# Fitting a minibinder to a helix-turn-helix protein

The binder covers a mostly helical surface on a helix-turn-helix domain protein from Ferrimicrobium, where charged and polar side chains lie among hydrophobic ones. It has 79 residues and meets this surface mainly through its strands.

Target: MASDTPPMNLETKRLIEAQAMRALTHPVRIALLEVLAVHQPLTATQAGELIQETATTCSFHLRQLAKYGFVEEAGRGKGRERPWKLVNIGFSIKEEDLDAEGRIAADVLMSVYFRRALERFDQWQRTHRSYPEELNRASAADQNALFVTTTELAEINAKVREILMTYRDRLVDPSLRPSDGRLIEVLYLAYPVDPGAAFTAKNLGSNEP

Starting binder: MRIERRFKKEVSMRDVYDLIESLFESLYSGDENDMMEVILLSEDEPDATLYSGGILITAYAYRDDDGDILLVIHIIDLR

All structures and outcomes here come from computation, and no affinity has been measured. Each candidate adds mutations to the baseline, the best binder so far.

## The edge of the sheet

Problem 1. Loop residue E32 grazes target I104, while E45 in strand 3 rests on target F60 and forms a salt bridge with R63. What follows from E32->D and E45->R?

Solution. Predicted affinity is lower, so the baseline stays. D32 still grazes I104, but R45 only brushes target Q19, and neighbouring contacts rearrange. Reversing the charge opposite R63 probably replaces attraction with repulsion.

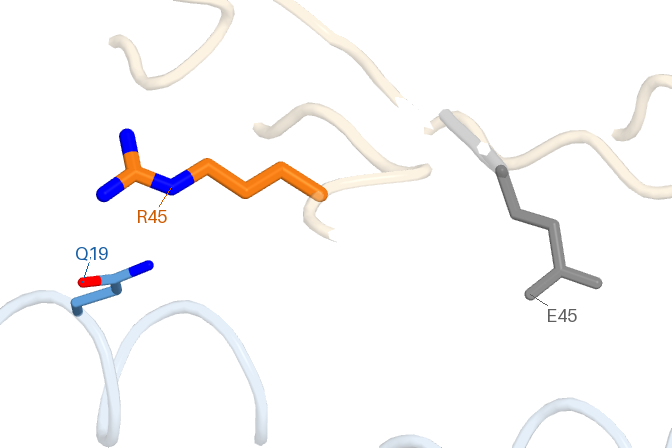
E45->R near target Q19, with the old binder laid onto the new pose, the old side chain gray, the new one orange and target residues blue. Each close-up shows one of several predicted models, with close polar atoms joined by dashes; the discussion ignores those that don't recur across predictions.

Problem 2. In strand 3, the backbone of A48 hydrogen-bonds to target H26. How does A48->V fare alongside E32->D, at the fringe near target I104?

Solution. The candidate is dropped with a large predicted loss. V48 has no stable contact, and binder T49 also loses its bond to H26. Branched valine may keep the strand from settling there.

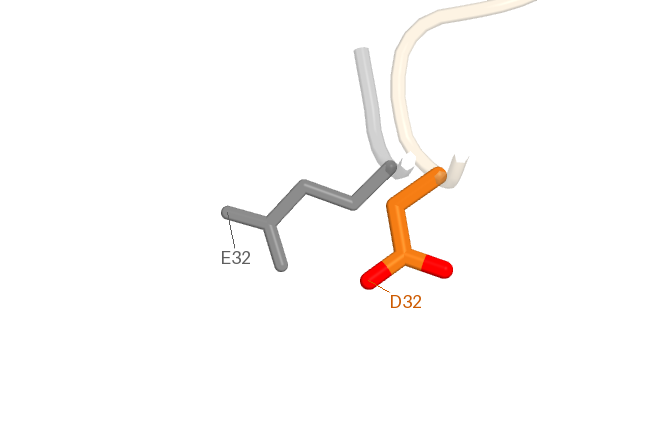
E32->D, with no target residue close enough to be drawn.

Problem 3. Binder A48 and T49 both hydrogen-bond to target H26. What do A48->G and T49->V do?

Solution. They are expected to hurt and are not kept. G48 only skims H26, and V49 leans on target R22. Valine resembles threonine in shape but lacks its hydroxyl, and a new bond from binder D47 to H26 apparently cannot compensate.

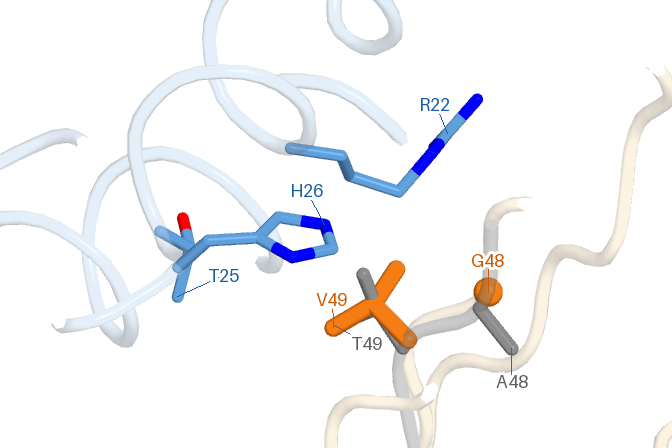
T49->V and A48->G beside target R22, T25 and H26.

## Around target F60 and H26

Problem 4. L41 in strand 2 lies against target F60 and Q64. Y62 in strand 4 contacts target T56, T57 and F60, hydrogen-bonding to T57. What happens with L41->D and Y62->F?

Solution. The modelled interface improves, and both mutations join the baseline. D41 hydrogen-bonds to Q64, while F62 keeps the packing without the bonds to T57. Aspartate may suit the polar glutamine, or tyrosine's hydroxyl may be costly to bury; the effects cannot be separated.

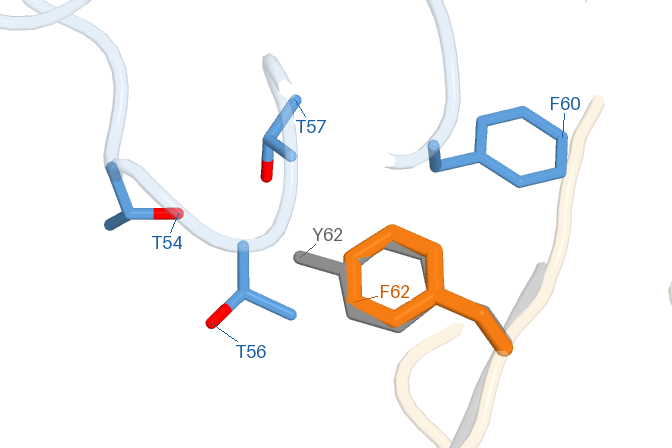
Y62->F beside target T54, T56, T57 and F60.

Problem 5. I39 in strand 2 lightly touches target Q19, K67 and Y68, and binder T49 bonds to target H26. What is the effect of I39->N with T49->V?

Solution. A predicted loss leaves the baseline in place. N39 retains only a faint contact with Q19, and V49 again trades the H26 bond for packing against target R22. The missing bond is a plausible cause, though asparagine may contribute.

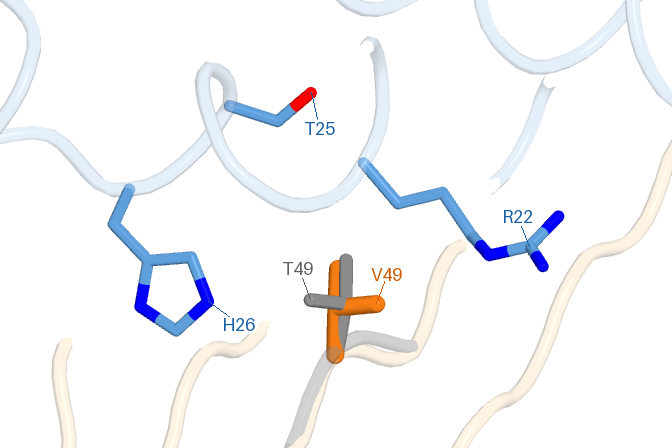
T49->V near target R22, T25 and H26.

Problem 6. Binder E32 skims target I104, and binder Y60 in strand 4 sits against target T57, F60 and H61. How do E32->Q and Y60->F compare with the baseline?

Solution. Predicted affinity is lower, and neither is retained. Both new residues keep their predecessors' partners, and binder D47 even gains a bond to target H26, so the contacts do not explain the result.

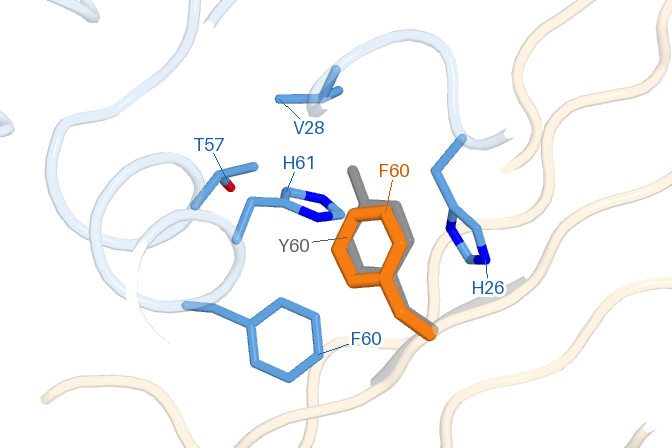
Y60->F among target H26, V28, T57, F60 and H61.

Problem 7. In this baseline, A48 only brushes target H26, while binder F62 covers target T56, T57 and F60. What comes of A48->G with F62->L?

Solution. The pair brings a predicted gain and is carried forward. The G48 backbone hydrogen-bonds to H26, and L62 keeps all three packing partners. Glycine may let the strand approach more closely, and leucine may fit more easily, but neither is tested alone.

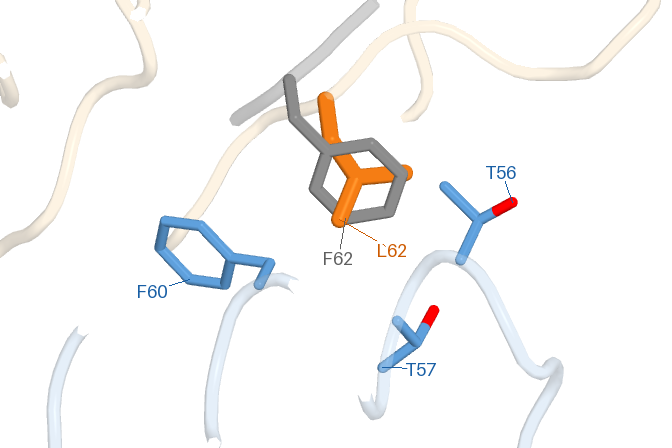
F62->L against target T56, T57 and F60.

Problem 8. Binder T49 bonds to target H26, and binder L62 meets target T56, T57 and F60. Where do T49->V and L62->F lead?

Solution. The modelled interface deteriorates, so the baseline holds. F62 has leucine's partners, while V49 turns to target R22. Every candidate carrying T49->V has now fallen behind, with different companions, which suggests that the hydroxyl matters.

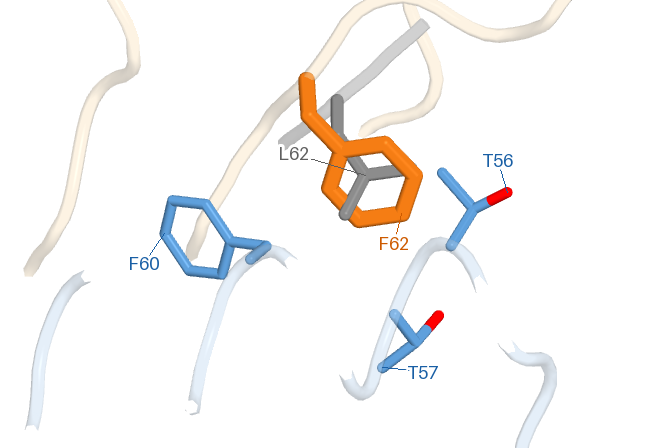
L62->F beside target T56, T57 and F60.

Problem 9. Binder I39 now grazes target K67 and Y68. What if I39->N accompanies L62->F, over target T56, T57 and F60?

Solution. Predicted affinity is much lower, and both are discarded. N39 just reaches target Q19, F62 keeps the same partners, and binder D47 loses its packing against target F60. These modest shifts hardly explain so large a drop; asparagine may also support the strand less well than isoleucine.

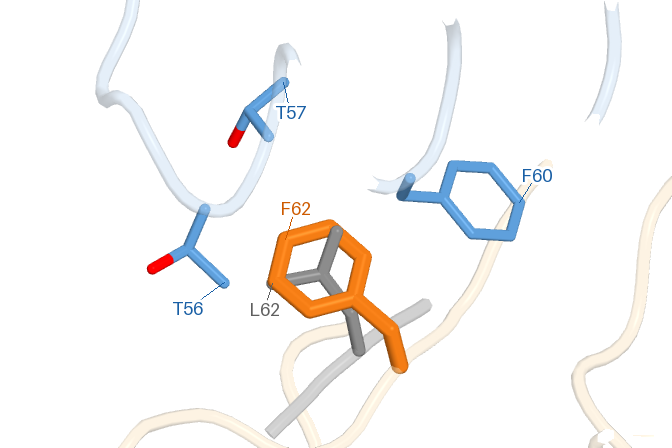
L62->F facing target T56, T57 and F60.

Problem 10. Binder Y60 contacts target T57, F60 and H61, and D77 in strand 5 bonds through its backbone to target R115. How do Y60->F and D77->L fare?

Solution. This pair is expected to hurt and is set aside. The contacts persist and offer no explanation. Both candidates with Y60->F fall behind, hinting at a role for its hydroxyl without isolating it.

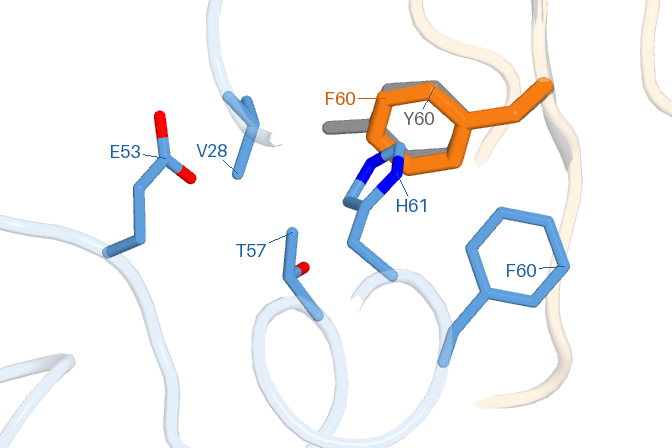
Y60->F with target V28, E53, T57, F60 and H61.

## Along the target helix from I104 to R115

Problem 11. Binder loop residues E32 and N33 make only glancing contact with target I104. What do E32->P and N33->G change?

Solution. Predicted affinity is about level, so the baseline stays. P32 has no lasting contact, and G33 still skims I104. The loop probably contributes little directly to the interface.

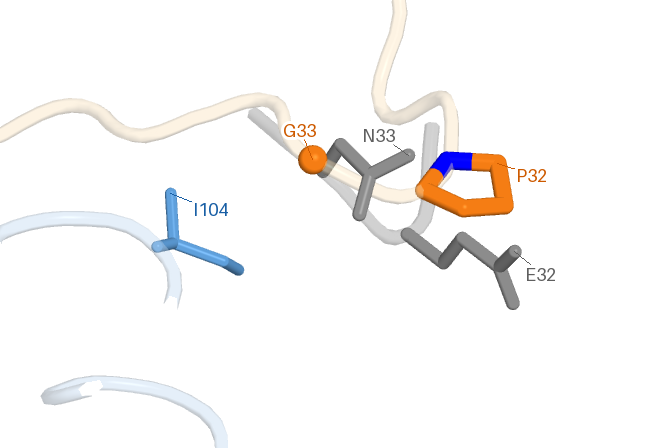
N33->G and E32->P near target I104.

Problem 12. In strand 2, M35 nestles among target R22, I104, A105 and V108, and binder E37 forms a salt bridge with R22. What results from M35->W and E37->W?

Solution. There is no clear predicted change, and the pair is not adopted. W35 keeps methionine's partners, W37 rests on target Q19, and binder N33 packs against I104. Added packing may offset losing the salt bridge and the bond from binder T49 to target H26.

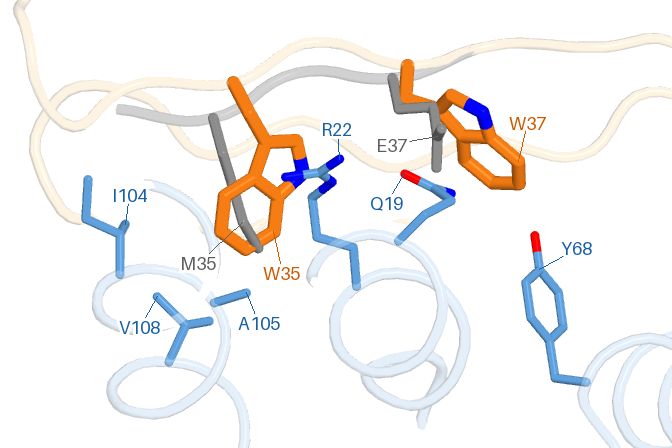
M35->W and E37->W among target Q19, R22, Y68, I104, A105 and V108.

Problem 13. T58 in strand 4 touches target H26, while binder L78, near the chain's end, lies on target S111 and V112. What follows from T58->A and L78->M?

Solution. The modelled interface deteriorates sharply, and the baseline stands. Both residues keep their partners, and M78 adds a backbone bond to target R115, leaving the drop unexplained by contacts. Alanine may fill the space beside H26 less completely.

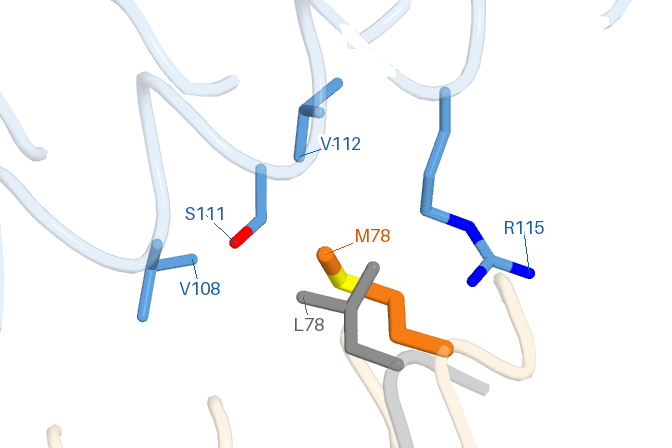
L78->M beside target V108, S111, V112 and R115.

Problem 14. Binder D41 hydrogen-bonds to target Q64, and binder L78 covers target S111 and V112. How does a candidate with D41->Q and L78->R perform?

Solution. A large predicted loss rules it out. Q41 bonds to target Q64 and K67; R78 bonds to S111 but leaves V112 for target V108. Binder T49 loses its bond to target H26, and binder M35 its packing against target I104. Placing a charge beside valines may cost more than the new bonds return.

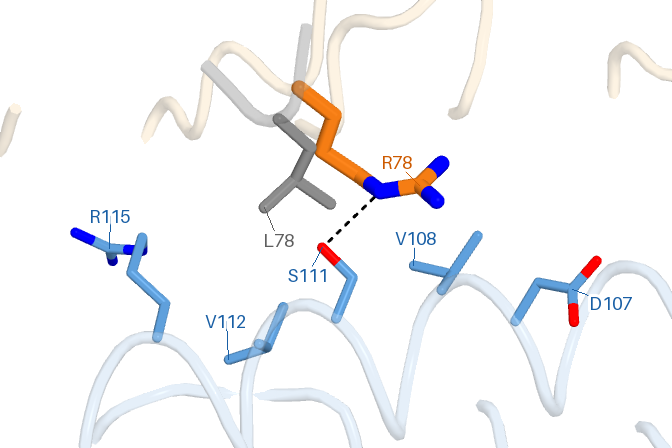
L78->R near target D107, V108, S111, V112 and R115.

## The target surface from E53 to R63

Problem 15. Binder E45 touches target F60 and pairs with R63, and binder L62 rests on target T56, T57 and F60. What do E45->Y and L62->G bring?

Solution. They are expected to hurt badly, and neither is kept. Y45 still meets target F60 but has no salt bridge, and G62 makes no stable contact. Removing a charge pair and a hydrophobic side chain together probably loosens this region.

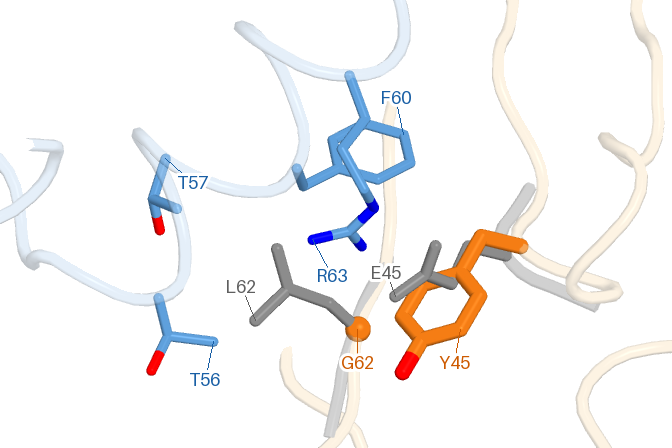
E45->Y and L62->G opposite target T56, T57, F60 and R63.

Problem 16. R2 in strand 1 forms a salt bridge with target E53. What happens when R2->F joins L62->F, over target T56, T57 and F60?

Solution. Predicted affinity is lower, leaving the baseline unchanged. F62 keeps its partners, F2 finds no steady one, and binder D47 loses its packing against target F60. The broken salt bridge likely contributes, although F62 may too.

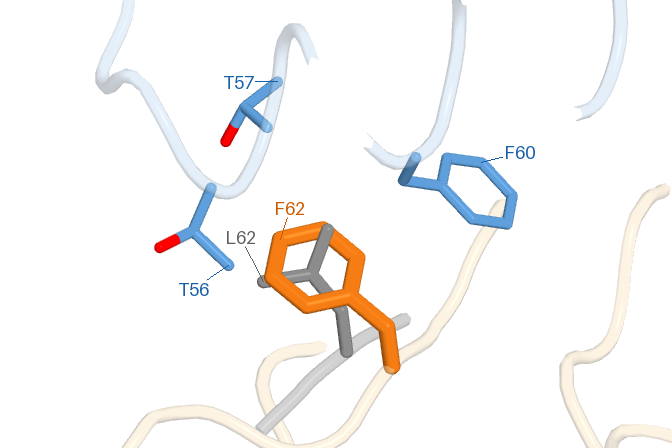
L62->F next to target T56, T57 and F60.

Problem 17. Binder R2 pairs with target E53, and A59 in strand 4 scarcely reaches target H26. What is the effect of R2->D with A59->K?

Solution. The predicted loss is large, and the candidate is rejected. The binder cannot be placed reliably on the target, so its contacts are unknown. Aspartate could repel E53, and lysine could disturb the binder's fold.

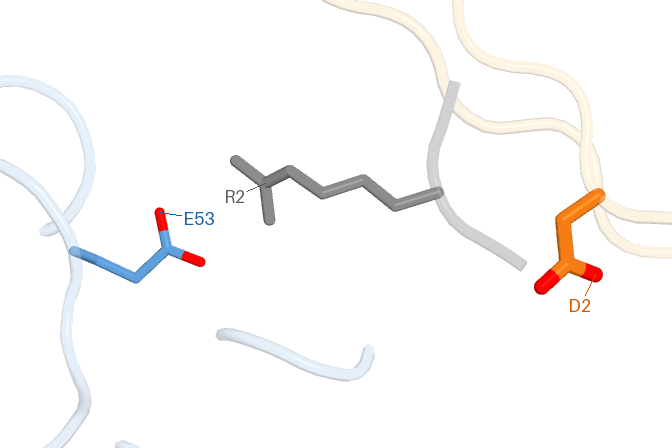
R2->D near target E53, with the candidate laid onto the earlier design's pose.

## The whole interface

The best design is candidate 7, which differs from the start by L41->D, A48->G and Y62->L, the last reached through phenylalanine. Together they give a large predicted gain and a confidently modelled interface.

Final binder: MRIERRFKKEVSMRDVYDLIESLFESLYSGDENDMMEVILDSEDEPDGTLYSGGILITAYALRDDDGDILLVIHIIDLR

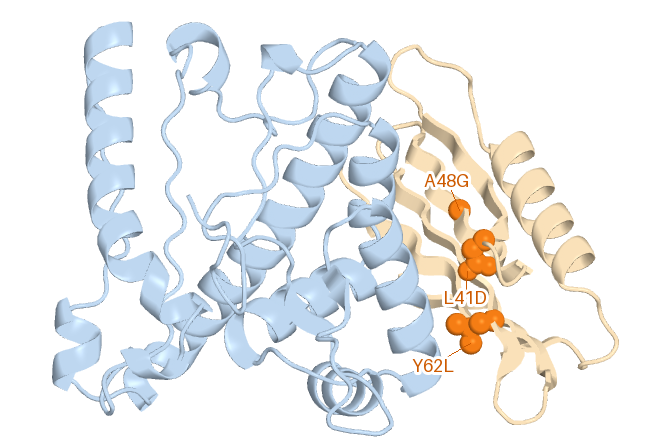
The final complex, with the target pale blue, the binder pale orange and side chains that differ from the start as orange spheres.

The predictions favor a sheet that combines hydrophobic packing with matched polar groups, though paired mutations leave individual roles uncertain. Around target H26, they favor glycine at binder position 48 and threonines at 49 and 58. Around target T57 and F60, they favor binder Y60 and L62, with binder D41 bonding to target Q64 nearby.

Binder R2, E37, E45 and D47 supply opposite charges for target E53, R22, R63 and R29, respectively. Binder M35, Y51, L56 and L78 lay largely hydrophobic side chains along the target helix bearing V108, while binder H74 and I76 cover target P27.

The binder loop at 32 and 33 tolerates proline and glycine, and positions 35 and 37 tolerate a pair of tryptophans, without predicted benefit. The predictions argue against removing the binder's charge pairs at 2 and 45, and against candidates with asparagine at 39, valine at 48 or 49, alanine at 58, lysine at 59, phenylalanine at 60, glycine at 62, or methionine or arginine at 78.